# Mutating a nanobody against ribosomal protein uL23

The target is the archaeal large ribosomal subunit protein uL23.

Target sequence: MEPYEVLLYSLMTEKAVGMASSENKLTFAVSKIANKEEIATAVEKAYKVKVKGVVTQRTFKGLKKAIVKLDPQFSAEEIASRIGAF

Starting nanobody, numbered sequentially along the chain: QVQLVESGGGLVQAGGSLRLSCAASGRTEFLQSMGWFRQAQGKEREFVATISFIGGGTYYTNSVKGRFTISRDDATNTVYLQMNSLKPEDTAIYYCAASHNFGSRRIQSAEGMNYWGQGTQVTVSS

Predicted complex (target, then binder):
Amino acid sequence: MEPYEVLLYSLMTEKAVGMASSENKLTFAVSKIANKEEIATAVEKAYKVKVKGVVTQRTFKGLKKAIVKLDPQFSAEEIASRIGAF
Amino acid sequence: QVQLVESGGGLVQAGGSLRLSCAASGRTEFLQSMGWFRQAQGKEREFVATISFIGGGTYYTNSVKGRFTISRDDATNTVYLQMNSLKPEDTAIYYCAASHNFGSRRIQSAEGMNYWGQGTQVTVSS
Repeated sequence: MEPYEVLLYSLMTEKAVGMASSENKLTFAVSKIANKEEIATAVEKAYKVKVKGVVTQRTFKGLKKAIVKLDPQFSAEEIASRIGAF
Repeated sequence: QVQLVESGGGLVQAGGSLRLSCAASGRTEFLQSMGWFRQAQGKEREFVATISFIGGGTYYTNSVKGRFTISRDDATNTVYLQMNSLKPEDTAIYYCAASHNFGSRRIQSAEGMNYWGQGTQVTVSS
């Protein structure tokens, strides 16, 4: 799958923002056909981080959601703040 | 903060060419796309072209395909729009835009953009 088609957008719900602070996780809407390895690679390239794990799930609207845990040396909260700070 | 500065607009005869530039400065490290929108007098701002920074995918509105080329200089965070075979219908204010978003739909819509330049006028005379 082409790398620029894997990630669609960051989710900035209160829950997603909270997980960035409390669990070092970023949350994305992703392509329906993207696998966990493709998601991890895309996040690592997009933010120059190391990914520790990926969990995917479908939402009620049919959207595929990925919750991406970063290696402790990287701060998901700092990244979320910069991409969500308007 | 991200600041976007456009240059290269002006007056050109139909059939001519212009190259627009947009330099991004500030906290640019998490930008994921940049592109161009335009607004003709009395019309809504419309998508022209965008480039995804991850993988380099490019997108164009149908009326400019084959005439306009978007490109990026990764080293300087500068995006260019080469506009060839210009038509009077291309007359508009051209805005540079940048986004933290991915995905082709979001980076082709004004609502998916996080930062905007001040715009540069392009006028194509017949």

All structures and outcomes here are computed predictions, and none has been measured.

## Design 1: F30M

With F30M in CDR1, the nanobody is expected to be a much weaker binder than the starting sequence, which serves as the working design. Its F30 packs against the target's helical residues Y47, I79, R82 and I83, whereas the mutant cannot be placed reliably. Methionine is hydrophobic but flexible, so this patch may need the broad, rigid face of a ring.

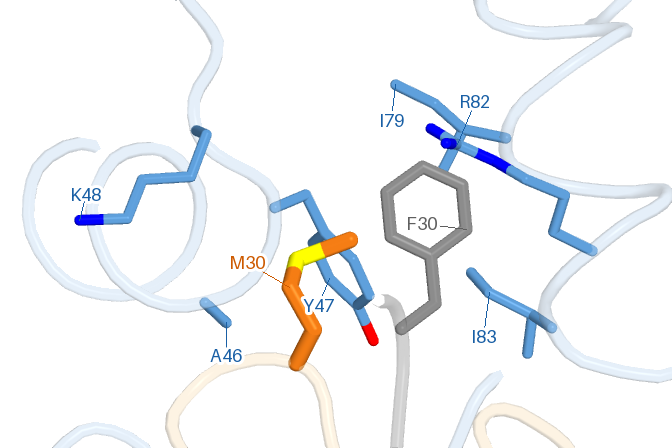
F30M near target Y47, I79, R82 and I83, with the old side chain in gray, the new one in orange and target residues in blue. Each close-up shows one of several predicted models, with close polar atoms joined by dashes; the text goes by what most predictions agree on, which may be fewer bonds.

## Design 2: S52R

S52R, in CDR2, is expected to give a weaker binder. The small serine rests against the target's Y4, and with arginine the binding position becomes uncertain. That contact alone does not explain the loss, since arginine can also lie against a tyrosine ring.

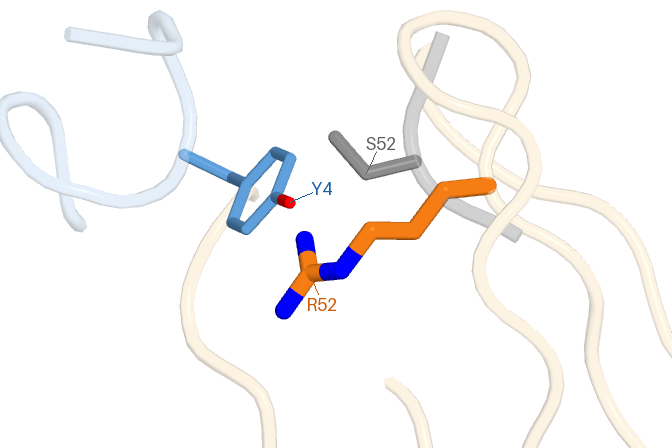
S52R beside target Y4.

## Design 3: G57A/Y59Q

A much weaker binder is expected from G57A/Y59Q. Both original CDR2 residues only graze the target's Y4, yet the mutant has no dependable docking arrangement. Losing the backbone freedom of glycine or the bulk of tyrosine might alter the loop, but the two effects cannot be separated.

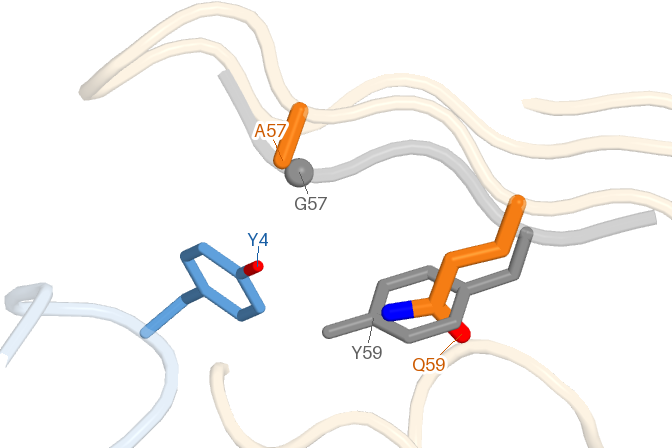
G57A/Y59Q near target Y4.

## Design 4: Y59L/F102L

The Y59L/F102L variant is expected to bind much more weakly. While Y59 is peripheral, F102 in CDR3 sits among target L7, L8, F28, A46 and Y47 and makes a main-chain hydrogen bond with L8. No reliable complex emerges for the mutant. Replacing so well surrounded a ring with the smaller leucine is the likelier cause, though Y59L may contribute.

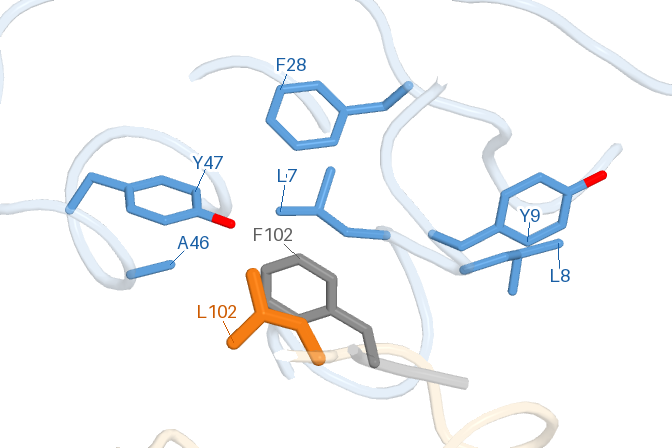
F102L among target L7, L8, F28, A46 and Y47.

## Design 5: S52R/R106L

S52R/R106L is expected to be a stronger binder and becomes the working design. The binder's R52 lies against target Y4, as serine did, and L106 in CDR3 takes over the arginine's contact with target Y9. Elsewhere, binder H100 gains a hydrogen bond to the backbone of target R82, and F102 reaches target P3 and Y4 while leaving F28. Binder Q32 loses its packing and hydrogen bond with target A46.

Because S52R alone was unfavorable, R106L makes the difference, at least when R52 is present. Leucine plausibly suits the aromatic face of Y9 by covering it without bringing along a charge.

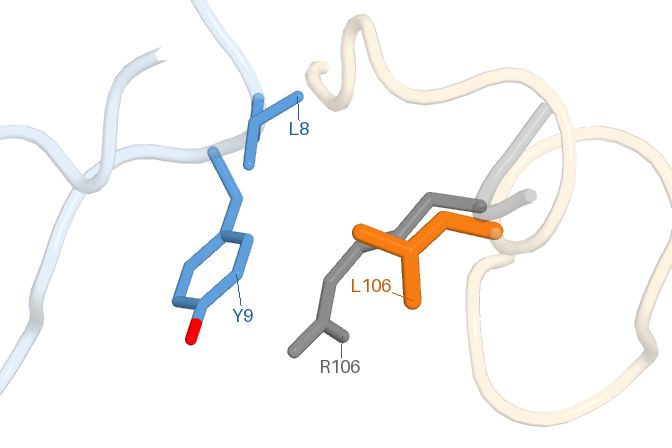
R106L beside target L8 and Y9.

## Design 6: F30M

Introduced into the new working design, F30M is again expected to make a much weaker binder. The phenylalanine still occupies the target patch of Y47, I79, R82 and I83, and methionine again leaves the placement unresolved. The mutations in the other loops do not appear to reduce the dependence on this ring.

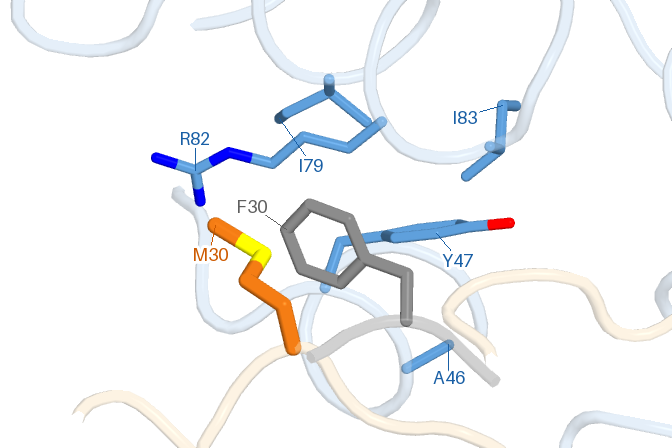
F30M near target A46, Y47, I79, R82 and I83.

## Design 7: F102L/G103K

For F102L/G103K, the expectation is a far weaker binder. The F102 ring touches target P3, Y4, L7, L8, A46 and Y47, and both F102 and G103 hydrogen-bond through their backbones to the strand residue L8. The mutant cannot be docked with confidence. Leucine may underfill the site, and lysine may disturb a backbone pairing that glycine accommodates easily, but neither mutation is tested alone.

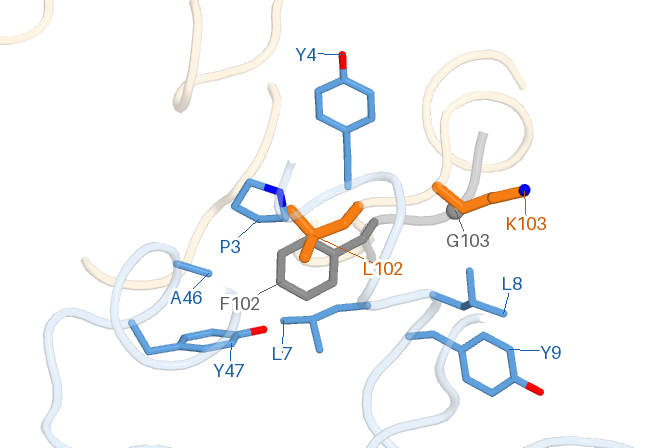
F102L/G103K near target P3, Y4, L7, L8 and Y47.

## Design 8: F30I

F30I is expected to yield a much weaker binder. The phenylalanine's packing on target Y47, I79, R82 and I83 gives way to an ill-defined complex. Isoleucine is shorter and branches near the backbone, and its result, like that of methionine, suggests that hydrophobicity is not enough here.

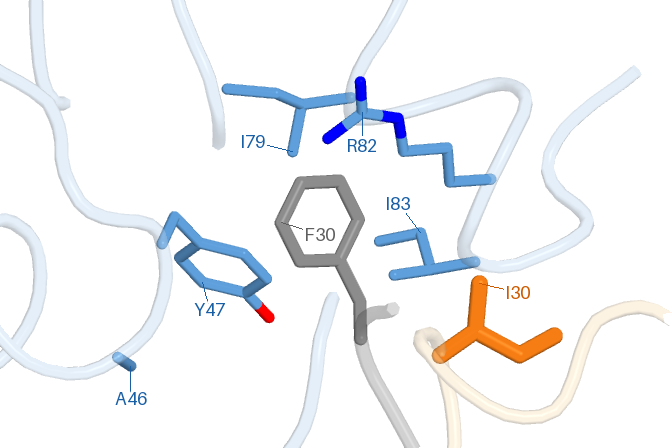
F30I near target Y47, I79, R82 and I83.

## Design 9: F30Y

With F30Y, the nanobody is expected to be about as strong a binder as the working design, which stays unchanged. Tyrosine meets the same target residues as phenylalanine: Y47, I79, R82 and I83. This supports the idea that the aromatic ring is what matters, with the added hydroxyl tolerated but offering no evident benefit.

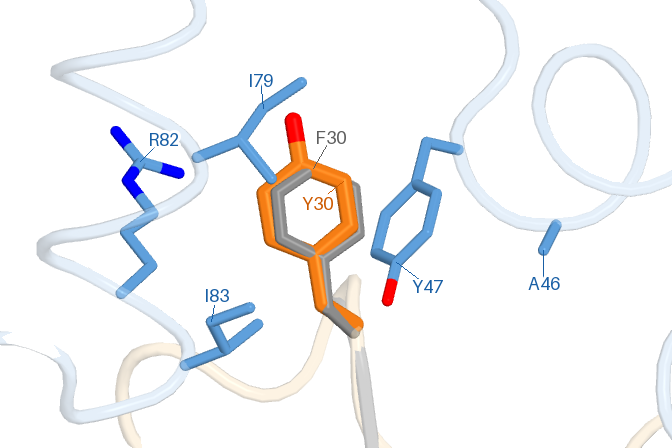
F30Y against target Y47, I79, R82 and I83.

## Design 10: I54R

A stronger binder is expected from I54R in CDR2, and the mutation joins the working design. Isoleucine packs on the target's P3, whereas arginine only brushes the neighboring E2. A positive side chain near this glutamate could provide some electrostatic attraction. No salt bridge is modelled, however, so the explanation is tentative.

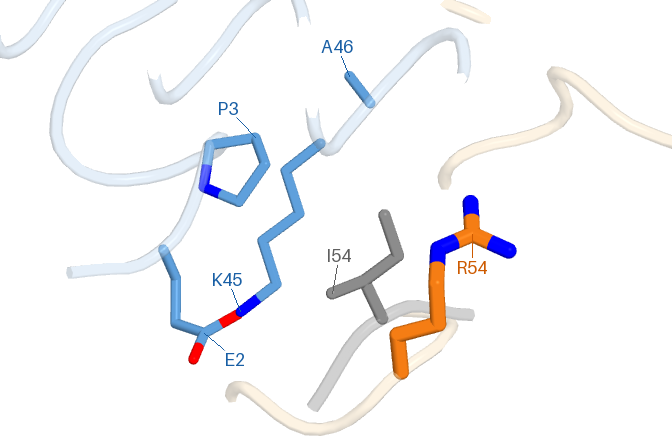
I54R near target E2 and P3.

## Design 11: R27I/F30M

Combining R27I/F30M in CDR1 is expected to produce a far weaker binder. The binder's R27 lies against target R82, bringing like charges together, and isoleucine keeps the contact while removing the charge. M30 touches the same target residues as F30. The contacts thus do not reveal the problem, but the earlier F30M designs point to the missing ring.

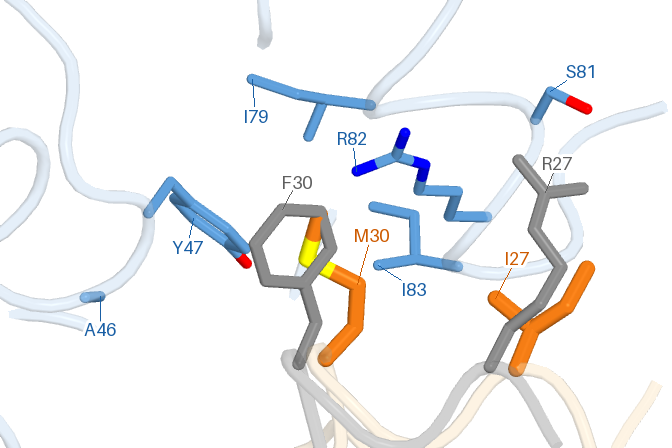
R27I/F30M near target Y47, I79, R82 and I83.

## Design 12: R52N/R54I

R52N/R54I is expected to be a much weaker binder. In the working design, R52 rests on target Y4 and R54 is just within reach of target E2, but without them no trustworthy placement is found. R54I reverses a favorable mutation and probably accounts for some of the loss. The share due to the shorter, neutral N52 is unknown.

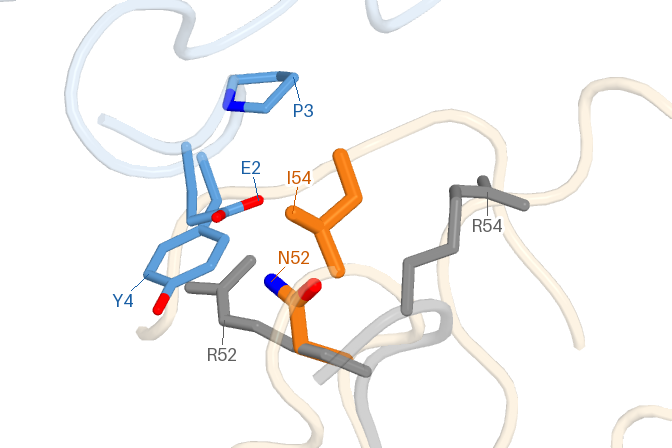
R52N/R54I near target E2, P3 and Y4, with the variant laid onto the earlier design's pose.

## Design 13: F30Q/Y115T

Much weaker binding is expected of F30Q/Y115T, whose position on the target is uncertain. Y115 in CDR3 only skims target R82, while F30 fills the largely hydrophobic patch of Y47, I79, R82 and I83. Polar, nonaromatic glutamine seems a poor match for that patch, although an effect of Y115T cannot be excluded.

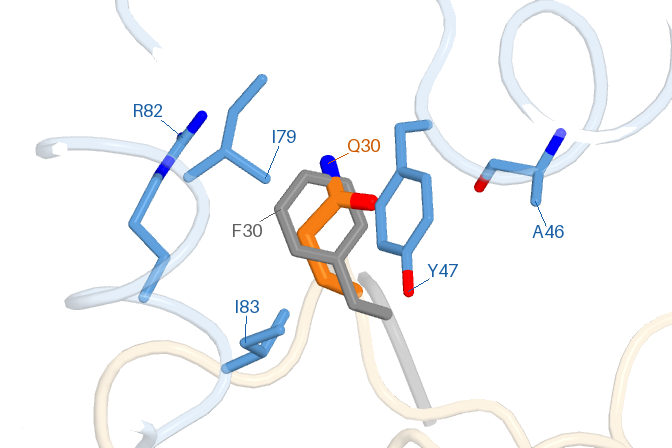
F30Q near target Y47, I79, R82 and I83.

## Design 14: R27I/Y115A

The R27I/Y115A variant is expected to be a stronger binder, and both mutations are carried forward. I27 packs on target A85 instead of holding a positive charge beside R82. A115 lightly touches the target's terminal F86, where the tyrosine had skimmed R82. The binder's Q1 now forms a main-chain hydrogen bond with A85, and its V2 and L31 pack on F86, although H100 loses its hydrogen bond to the R82 backbone.

Relief of charge repulsion and extra room for the end of the target chain are both plausible reasons. Neither mutation can be credited separately.

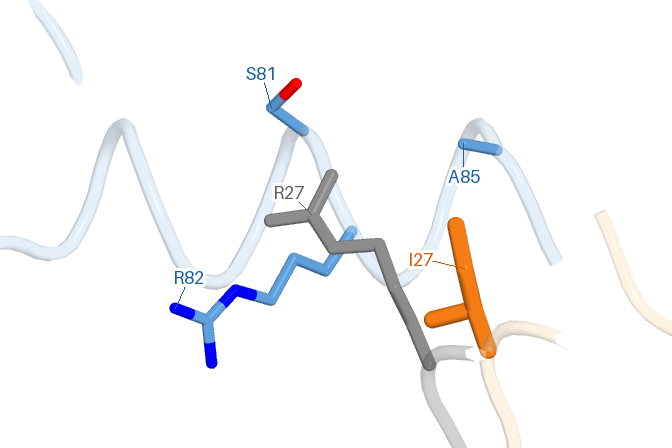
R27I near target S81, R82 and A85.

## Design 15: F30I/R52I

With F30I/R52I, a much weaker binder is expected. I30 touches target Y47, R82, I83 and F86 but no longer reaches I79, while I52 stays against target Y4. Binder F102 loses target P3 and Y4, and binder A98 loses F86. New contacts, from binder I27 to target R82 and from binder Q32 and R54 to target A46, apparently do not compensate. The outcome agrees with that of F30I alone and leaves the role of R52I open.

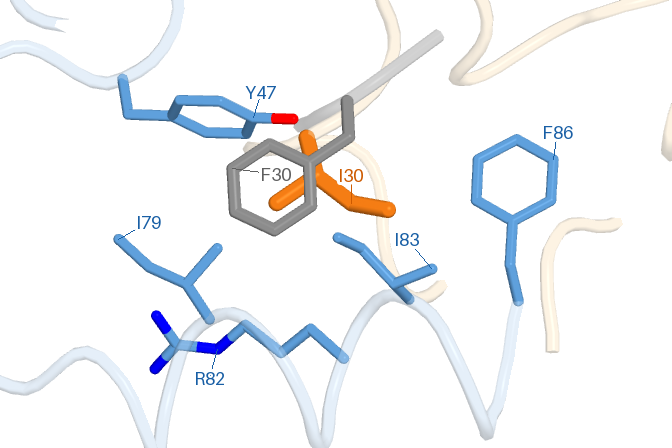
F30I near target Y47, I79, R82, I83 and F86.

## Design 16: N101D/N114L

The CDR3 pair N101D/N114L is expected to make the nanobody a far weaker binder. N101 packs on target Y9 and N114 on target F86, and the mutant lacks a convincing bound arrangement. Aspartate adds a charge beside an aromatic ring, and leucine removes an amide that could help shape the loop. Either might be responsible.

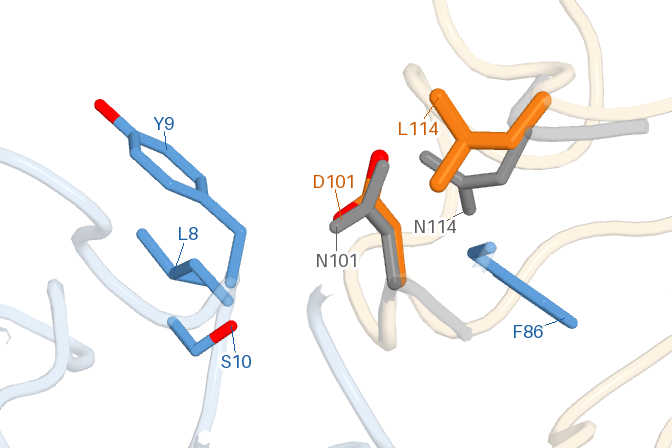
N101D/N114L near target L8, Y9, S10 and F86.

## Design 17: R54L

R54L is expected to give a much weaker binder. Arginine only grazes target E2 and Y4, whereas leucine packs on P3, as the original isoleucine did. Both aliphatic residues fare worse than arginine despite this closer contact, which suggests that charge or polarity matters more here than covering the proline.

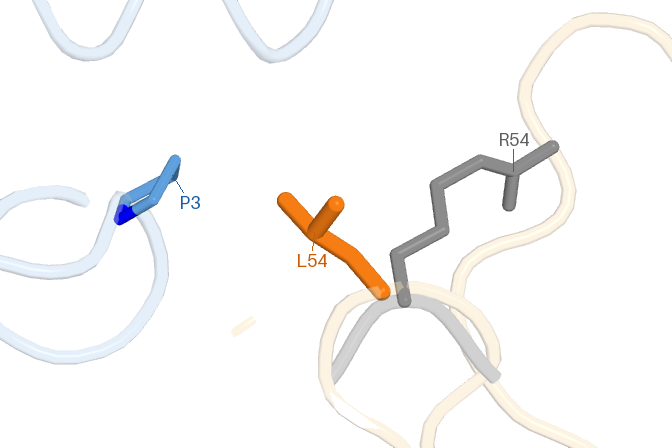
R54L beside target P3.

## Design 18: R52K/H100V

A far weaker binder is the expectation for R52K/H100V. R52 lies on target Y4, H100 packs against target I83 and F86, and the mutant has no well-supported binding mode. Lysine keeps the charge but lacks arginine's flat guanidinium group, while valine replaces a ring with a short branch. Either could spoil the packing on an aromatic neighbor.

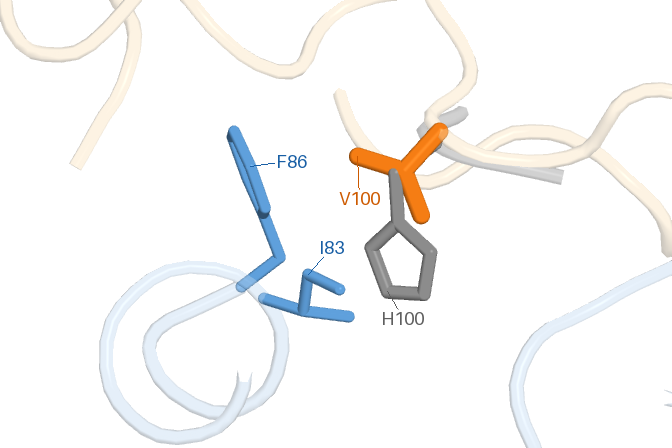
H100V near target I83 and F86.

## Design 19: E29Y

With E29Y in CDR1, the nanobody is expected to bind far more weakly. E29 forms a salt bridge with the target's R82, and with tyrosine the complex is no longer reliably defined. Loss of the complementary charge is the simplest explanation, though the larger side chain may also fit poorly.

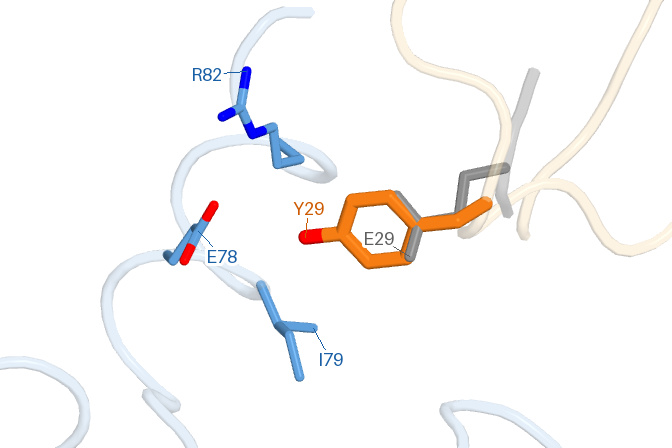
E29Y near target E78, I79 and R82.

## The final design

The best design overall is Design 14, which carries R27I/S52R/I54R/R106L/Y115A. It is expected to be a much stronger binder than the starting nanobody, and its interface is predicted with confidence.

Final sequence: QVQLVESGGGLVQAGGSLRLSCAASGITEFLQSMGWFRQAQGKEREFVATIRFRGGGTYYTNSVKGRFTISRDDATNTVYLQMNSLKPEDTAIYYCAASHNFGSRLIQSAEGMNAWGQGTQVTVSS

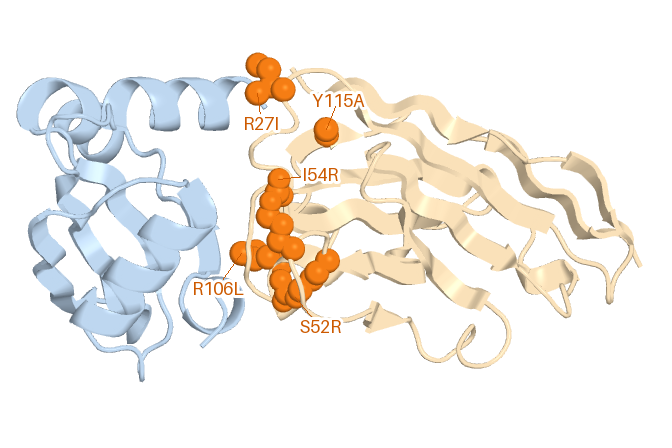
The final complex, with the target in pale blue, the binder in pale orange and side chains that differ from the start as orange spheres.

## What the target wants from a binder

The predictions favor an aromatic ring at binder position 30, either phenylalanine or tyrosine, against target Y47, I79, R82 and I83. They also favor keeping F102 among target P3, Y4, L7, L8, A46 and Y47, with the backbones of F102 and G103 bonded to L8. The evidence for these CDR3 residues comes only from paired mutations.

Near target R82, the favored binder has an acidic residue at position 29 and, less certainly, no positive charge at 27. Together, I27 and a small A115 accompany added contacts with target A85 and F86, against which binder H100 and N114 also sit. On the other side, the predictions prefer arginine at binder position 54 near target E2, and leucine at 106 on target Y9 in combination with R52 on target Y4.

The mutations to avoid, on these predictions, are nonaromatic residues at binder position 30, aliphatic ones at 54 and loss of the salt bridge at 29. Positions 57, 59, 100 to 103 and 114 call for caution, since every paired mutation involving them is expected to give a much weaker binder.